Client: This site on NA from Lawsonia intracellularis puts greasy side chains beside charged ones and exposed backbone. How can an antibody Fv cover the first without leaving the polar groups short of partners?

The target is: MSSQYFQQIMEDFFKELGIESYKQPELTYVLTAQDFGEIIIAEQPTQWVTLLAQIGEKPFDSSILWYQDILIENSLLDKATPKPSLGLIGKTLIQNAQLPLEYLTLQLLKQWIEFFLKIAVENQKRFIVNWKENV

The starting design is: VH: QVQLVQSGAEVKKPGASVKVSCKASGYTFTSHYMNWVRQAPGQGLEWMGNIDPYSGTINYNEKFKNRVTMTRDTSTSTVYMELSSLRSEDTAVYYCARKKNGAFAYWGQGTLVTVSS VL: DIVMTQSPDSLAVSLGERATINCKSSQSLFLSLINNNSLTWYQQKPGQPPKLLIYWASKRASGVPDRFSGSGSGTDFTLTISSLQAEDVAVYYCQNSRGSNQTFGGGTKVEIK

In silico complex, binder last:
Amino acid sequence: MSSQYFQQIMEDFFKELGIESYKQPELTYVLTAQDFGEIIIAEQPTQWVTLLAQIGEKPFDSSILWYQDILIENSLLDKATPKPSLGLIGKTLIQNAQLPLEYLTLQLLKQWIEFFLKIAVENQKRFIVNWKENV
Amino acid sequence: QVQLVQSGAEVKKPGASVKVSCKASGYTFTSHYMNWVRQAPGQGLEWMGNIDPYSGTINYNEKFKNRVTMTRDTSTSTVYMELSSLRSEDTAVYYCARKKNGAFAYWGQGTLVTVSS
Amino acid sequence: DIVMTQSPDSLAVSLGERATINCKSSQSLFLSLINNNSLTWYQQKPGQPPKLLIYWASKRASGVPDRFSGSGSGTDFTLTISSLQAEDVAVYYCQNSRGSNQTFGGGTKVEIK
Repeated sequence: MSSQYFQQIMEDFFKELGIESYKQPELTYVLTAQDFGEIIIAEQPTQWVTLLAQIGEKPFDSSILWYQDILIENSLLDKATPKPSLGLIGKTLIQNAQLPLEYLTLQLLKQWIEFFLKIAVENQKRFIVNWKENV
Repeated sequence: QVQLVQSGAEVKKPGASVKVSCKASGYTFTSHYMNWVRQAPGQGLEWMGNIDPYSGTINYNEKFKNRVTMTRDTSTSTVYMELSSLRSEDTAVYYCARKKNGAFAYWGQGTLVTVSS
Repeated sequence: DIVMTQSPDSLAVSLGERATINCKSSQSLFLSLINNNSLTWYQQKPGQPPKLLIYWASKRASGVPDRFSGSGSGTDFTLTISSLQAEDVAVYYCQNSRGSNQTFGGGTKVEIK
């Protein structure tokens, strides 16, 4: 039941972009953005839609302060706008966000992915490419 | 190694139908759309439509909407394209093709369909 | 439908010289959400299916020599062969891969002068 609604939104989304959907088992969709990489869009857990992206690998010469800054970013203190969460799988920094499926519309999905990608690019620059220790 | 292997050449009379098969291997069949592109002798390329093997959903080039049918068999990883009410201008090589990064990276060998009285 | 216009229809170039092929779309092919130009270039030799050369307007496909390059954005695109080789004699097609109807340019035949 919820899987059909998710599938319909996703197919409408890809159709509006004019690109073919790429999907894997368990209603997992993949969107590739030039100069960034892949965003995973999945109904996981049931009735929730999750956005996921790999931001990059922990810089070789970074210290415990790298982890600390990630945790501070997740605190959302002094943030005007809610941001996607950051997490780790091993040494890989990931970004994720979730919304209930029942409130998701095609228009909200477009705005959500646009914002998610913008933040993912910013996080890649800040935590991976241009990481500087600020003590 | 992605492979797309098509059925053999066909000769048909005007008004008949033709069904071309495309067997896919080397990837997860249901993860990607399959496209059909044709090329008349000495002419350019014309997209006919595609099918999502996961759902069976079809997107048509409007030119062919009333004459083309696409189906798939997930147990054999095969898609089919059937063109009905054939005319002499339907004489062409018919290709199946799969995208990577938005571009047709993988093509079948092509199937010549000749329509002559 | 997005109309794809290639120029010239045919082109004769001396070995080792530069060949330039233009492609113009009737609508922008830029997808701002994912930062892509949905423009593709193919090479086709007689009796063969098309071969992918360039995707996203400027990215070379795997195994494509460095002498092939794509440029442009929006509605105006160019394929350049910096030093034509004998094996580059073929017909070249641009393609819109954005819209619901995937449209191809009319082709450009490249020959040795």

Consultant: Every structure and outcome here comes from computation, and none from experiment. Numbering is sequential along the target, heavy chain (HC) and light chain (LC). Initially, the LC covers hydrophobic target residues, including Phe13, Leu17 and Ile113, and meets the backbone at Gln34. The HC handles the target's Glu11, Glu20, Tyr22 and Lys23. We compare each step with the baseline, the best design so far.

Client: We begin with LC Leu31 to Phe, Leu33 to Ile and Lys59 to Ser. Leu31 grazes target Leu17 and Ile19, Leu33 packs against target Phe13, Leu17, Ile113 and Glu114, and Lys59 skims target Gln34 and Asp35. What happens to binding?

Consultant: Predicted binding becomes far weaker, with no reliable pose. Reshaping two leucines may spoil the hydrophobic fit, but no substitution can be singled out.

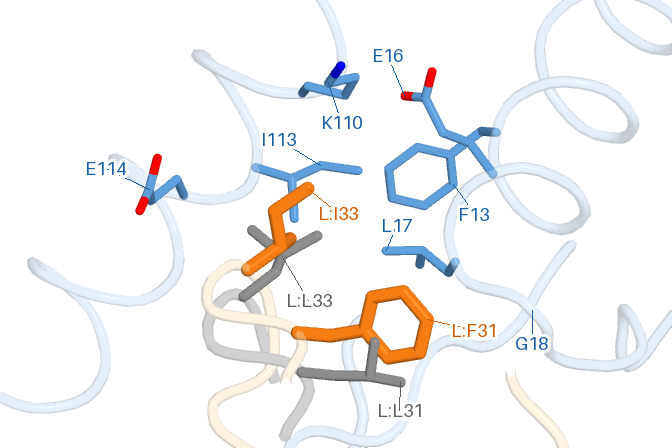
LC Leu33 to Ile and Leu31 to Phe near target Phe13, Leu17 and Ile113, with old side chains gray, new ones orange and target residues blue. In every panel, a dashed line is a polar contact in that particular model; a bond that most other predictions lack is treated as absent in the text.

Client: LC Gly99 lightly touches target Gly18. Is Gly99 to Ser harmful or helpful?

Consultant: Very harmful in this baseline, the prediction says. No dependable pose emerges, and that faint contact doesn't explain why.

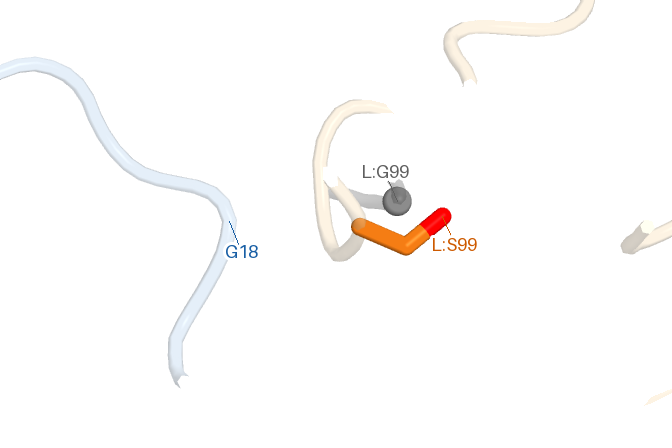
LC Gly99 to Ser beside target Gly18.

Client: LC Asn37 just reaches target Gln34. How does Asn37 to Ser fare?

Consultant: It is predicted to fare far worse, with no convincing placement. Asparagine may support the shape of its loop, CDR-L1, in a way serine cannot.

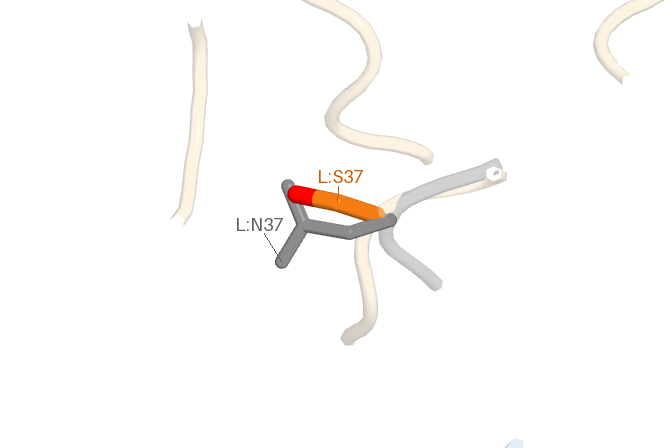
LC Asn37 to Ser, with the variant laid onto the earlier pose.

Client: Take HC Ser31 to Val with LC Asn36 to Arg and Arg98 to Leu. Ser31 rests on target Tyr22 and hydrogen-bonds to the Lys23 backbone. Asn36 packs against target Gln34 and bonds to its backbone, while Arg98 brushes target Leu17 and Gly18. How is the bound state affected?

Consultant: It is strongly destabilised in the model, and the pose is uncertain. Valine lacks serine's hydroxyl and arginine is much longer than asparagine, so backbone recognition could suffer on either chain.

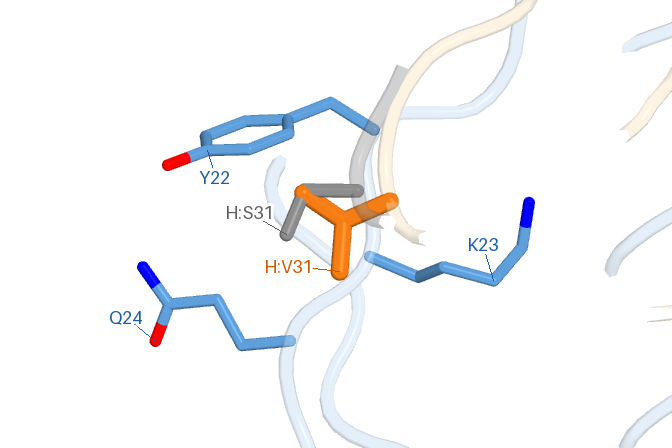
HC Ser31 to Val near target Tyr22, Lys23 and Gln24, overlaid on the earlier pose.

Client: What consequence does LC Leu31 to Ile have, given leucine's glancing contact with target Leu17 and Ile19?

Consultant: Predicted binding becomes stronger, and this is the new baseline. Ile31 packs properly against target Leu17. The two side chains are the same size, so branching nearer the backbone probably gives the better fit.

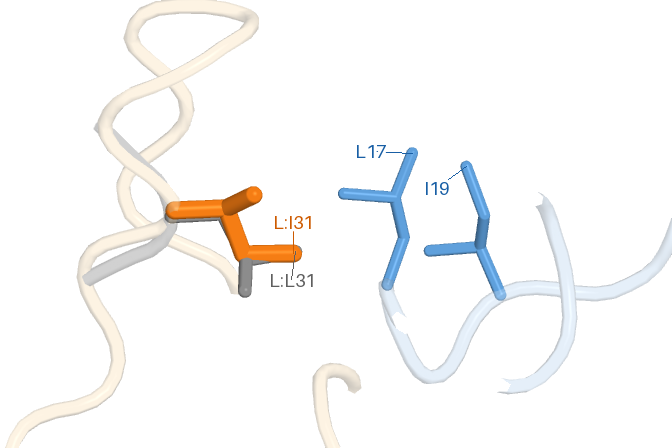
LC Leu31 to Ile beside target Leu17 and Ile19.

Client: HC His32 lies against target Tyr22. Does His32 to Arg help or harm?

Consultant: Neither; it is computed as roughly neutral, so the baseline stays. Arginine keeps the Tyr22 contact, plausibly because it too can lie along an aromatic ring. HC Ser31 loses one hydrogen bond to the target's Lys23 backbone.

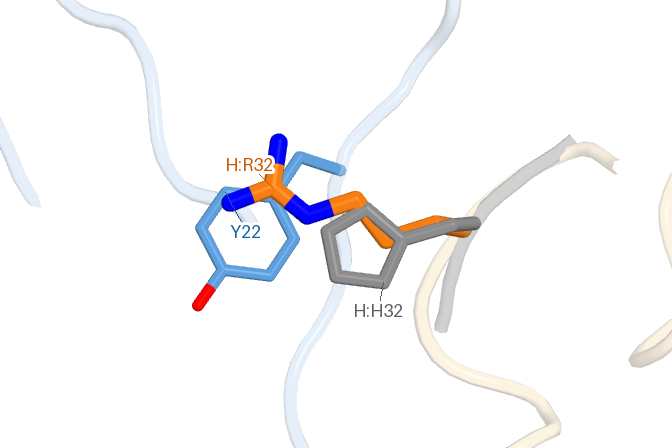
HC His32 to Arg beside target Tyr22.

Client: With LC Ile31 packed against target Leu17, how does Ile31 to Phe compare?

Consultant: It fares far worse in the prediction and yields no trustworthy pose. This spot seems to suit a compact aliphatic group, with too little room for a ring. Phe31 could therefore account for the first step's result too.

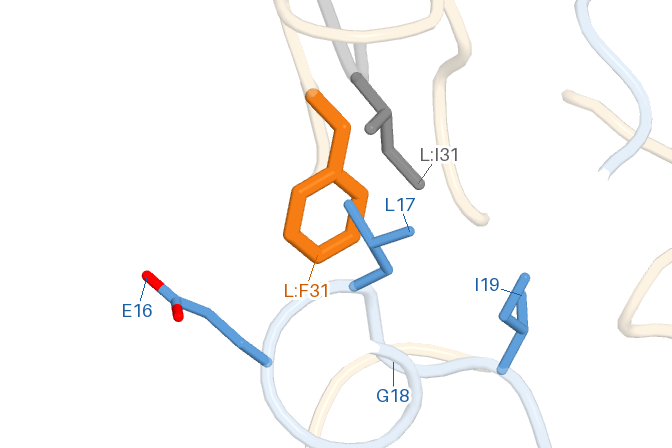
LC Ile31 to Phe near target Glu16, Leu17, Gly18 and Ile19.

Client: Suppose LC Ile31 to Phe, at that Leu17 contact, joins HC Asn50 to Tyr and Tyr54 to Glu. Asn50 hydrogen-bonds to target Glu20, and Tyr54 covers target Lys23 and Leu27. What is the impact on the bound state?

Consultant: The modelled complex is greatly destabilised, with no settled arrangement. Phe31 does that alone, so we learn little about the HC substitutions, although glutamate would be a poor cover for a leucine.

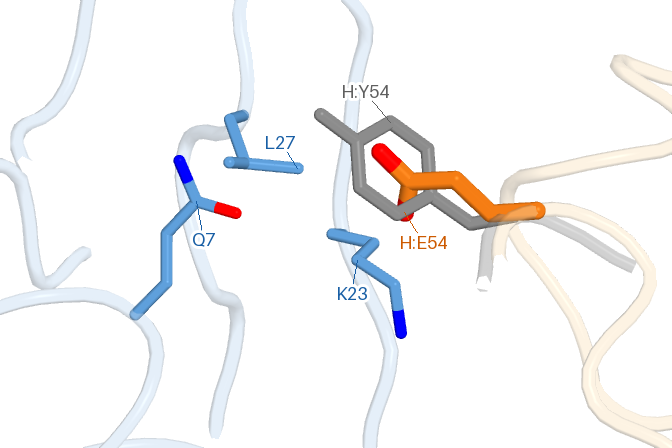
HC Tyr54 to Glu near target Gln7, Lys23 and Leu27, overlaid on the earlier pose.

Client: Next come HC Asp52 to Gly, LC Asn37 to Pro and LC Ser58 to Phe. Asp52 forms a salt bridge with target Lys23 but sits near the like-charged Glu11. The other two graze target Gln34. What follows for binding?

Consultant: It is expected to become much weaker, and no pose is credible. Glycine removes the salt bridge along with any repulsion, proline may distort CDR-L1, and phenylalanine adds bulk. Any could be responsible.

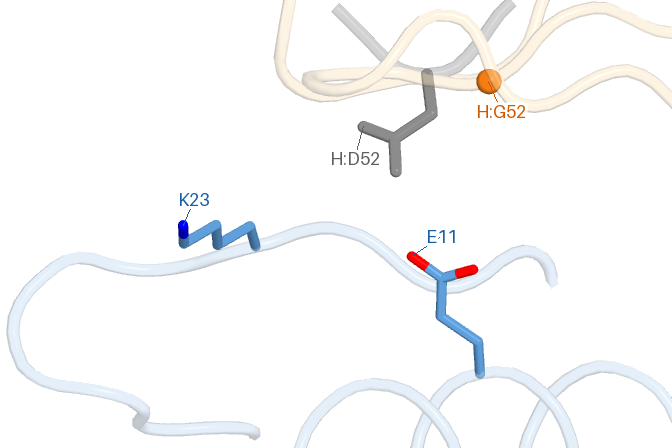
HC Asp52 to Gly beside target Glu11 and Lys23.

Client: HC Thr30 has only marginal contact with target Lys23. Is Thr30 to Gln helpful or harmful?

Consultant: Roughly neutral by prediction, leaving the baseline unchanged. Glutamine touches Lys23 just as lightly, suggesting a rim position that accepts either polar residue.

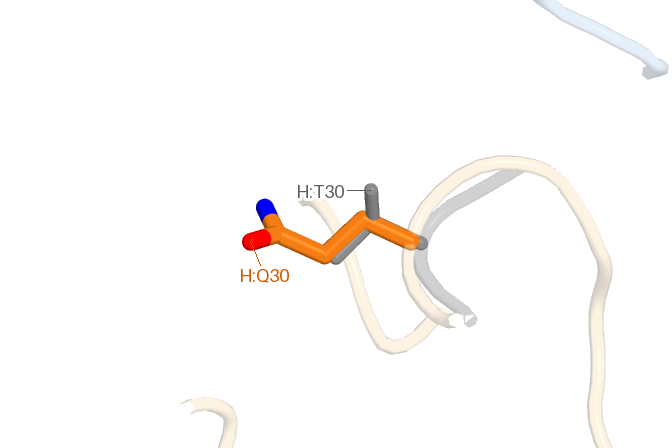
HC Thr30 to Gln, with no target residue near enough to draw.

Client: How does HC Ser31 to Glu with Asn50 to Tyr fare? The serine meets target Tyr22 and the Lys23 backbone, and the asparagine bonds to target Glu20.

Consultant: Far worse in the model, which cannot place it with confidence. Both substitutions enlarge small polar residues at close contacts, so crowding is plausible, but neither is tested alone.

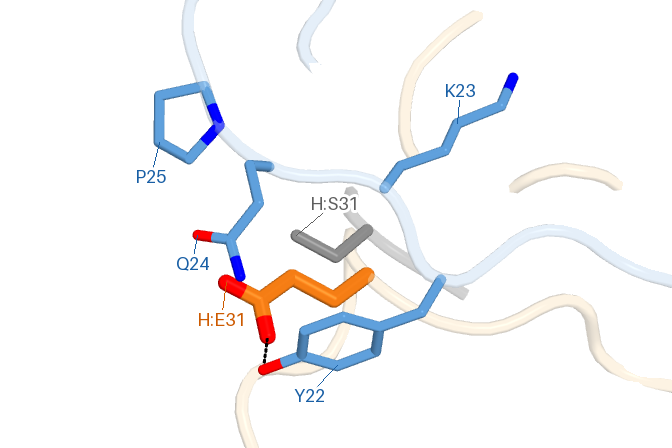
HC Ser31 to Glu near target Tyr22, Lys23, Gln24 and Pro25.

Client: HC Asn35 hydrogen-bonds to target Glu20, while LC Asn36 only skims target Gln34 in this baseline. What do Asn35 to Ala and Asn36 to Arg do to the bound state?

Consultant: They are predicted to destabilise it severely, leaving the pose unresolved. Alanine cannot donate a side-chain hydrogen bond to the carboxylate. Arg36 also appears in an earlier unfavourable combination, so either could be the cause.

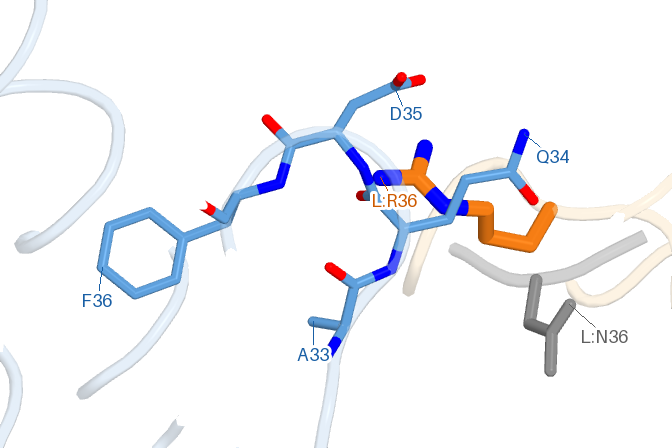
LC Asn36 to Arg near target Ala33, Gln34, Asp35 and Phe36, overlaid on the earlier pose.

Client: Consider HC His32 to Arg, HC Gly102 to Asn and LC Gly99 to Ser. His32 rests on target Tyr22, Gly102 has no consistent contact, and Gly99 brushes target Gly18. What is the consequence for binding?

Consultant: Predicted binding becomes stronger, and all three enter the baseline. Asn102 and Ser99 both pack against target Ile19, and Ser99 makes a backbone-to-backbone hydrogen bond with Gly18. Arg32 keeps the Tyr22 contact, while HC Ser31 again loses a bond to the target's Lys23 backbone.

Separately, Ser99 is very unfavourable and Arg32 neutral, so context matters. Asn102 may help seat the target loop where serine can reach it, but it is never tested alone, and LC Ile31 has also arrived since the lone Ser99 step.

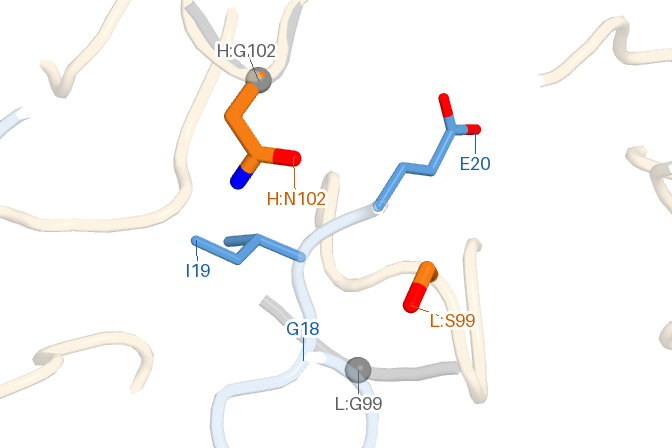
LC Gly99 to Ser and HC Gly102 to Asn near target Gly18, Ile19 and Glu20, with the old binder laid onto the new pose.

Client: LC Asn35 grazes target Gln34 and Asp35, and LC Ser38 makes no lasting contact. Are Asn35 to Leu and Ser38 to Val harmful or helpful together?

Consultant: Helpful, according to the prediction, and both are carried forward. Leu35 only brushes target Gln34, and Val38 target Ile19, but their neighbours gain contacts. LC Leu33 trades target Glu114 for Lys110, LC Ile34 reaches target Leu117, and LC Asn36 bonds to the target's Thr32 backbone. HC Tyr33 loses its hydrogen bond to target Glu11. The pair probably acts indirectly, by resettling CDR-L1.

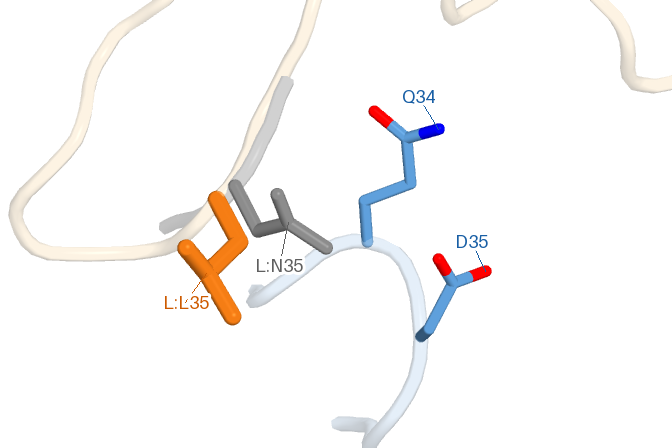
LC Asn35 to Leu beside target Gln34 and Asp35.

Client: HC Lys99 packs against target Glu20. How does Lys99 to His fare?

Consultant: It is predicted to fare far worse. Histidine keeps the packing and adds a hydrogen bond to Glu20, and LC Ile34 gains a backbone bond with target Gln34. However, Ile34 loses target Leu117, and LC Asn37 loses its backbone bond to Gln34. Histidine is mostly uncharged, so losing a positive charge beside the glutamate may outweigh the added bonds.

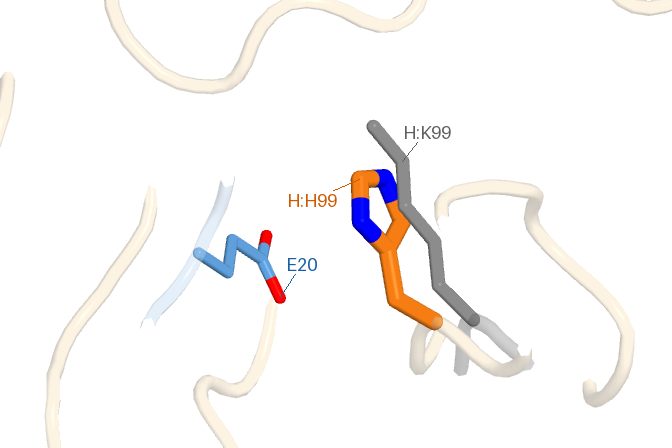
HC Lys99 to His beside target Glu20.

Client: Which design comes out best?

Consultant: The one carrying HC Arg32 and Asn102 with LC Ile31, Leu35, Val38 and Ser99. Its predicted binding is far better than the starting design's, though confidence in the interface is only moderate.

Its sequence is: VH: QVQLVQSGAEVKKPGASVKVSCKASGYTFTSRYMNWVRQAPGQGLEWMGNIDPYSGTINYNEKFKNRVTMTRDTSTSTVYMELSSLRSEDTAVYYCARKKNNAFAYWGQGTLVTVSS VL: DIVMTQSPDSLAVSLGERATINCKSSQSLFISLILNNVLTWYQQKPGQPPKLLIYWASKRASGVPDRFSGSGSGTDFTLTISSLQAEDVAVYYCQNSRSSNQTFGGGTKVEIK

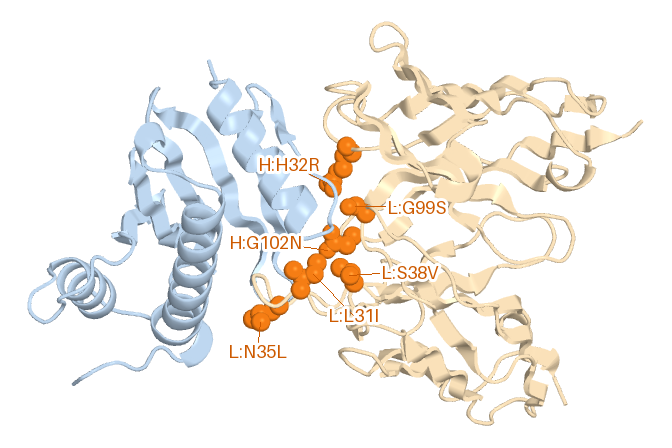
The final complex, with the target pale blue, the binder pale orange and substituted side chains as orange spheres.

Client: So what does this target want from a binder?

Consultant: The predictions favour aliphatic side chains at LC 31, 33 and 34, covering target Phe13, Leu17, Leu31, Ile113 and Leu117. LC Asn36, Asn37 and Trp56 engage the target from Thr32 to Gln34, largely through its backbone, apparently aided by the LC Leu35 and Val38 pair. LC Ser99 suits the target's Gly18 loop, but only in the combination described.

Around target Glu20, they favour keeping HC Tyr33, a hydrogen-bond donor at HC 35 and positive lysine at HC 99. Near target Tyr22 and Lys23, the best design retains small HC Ser31, acidic Asp52 and aromatic Tyr54, though none is tested alone, while HC 30 and 32 tolerate some change.

Avoid phenylalanine at LC 31, serine at LC 37 and histidine at HC 99, and treat tyrosine at HC 50 and arginine at LC 36 with caution.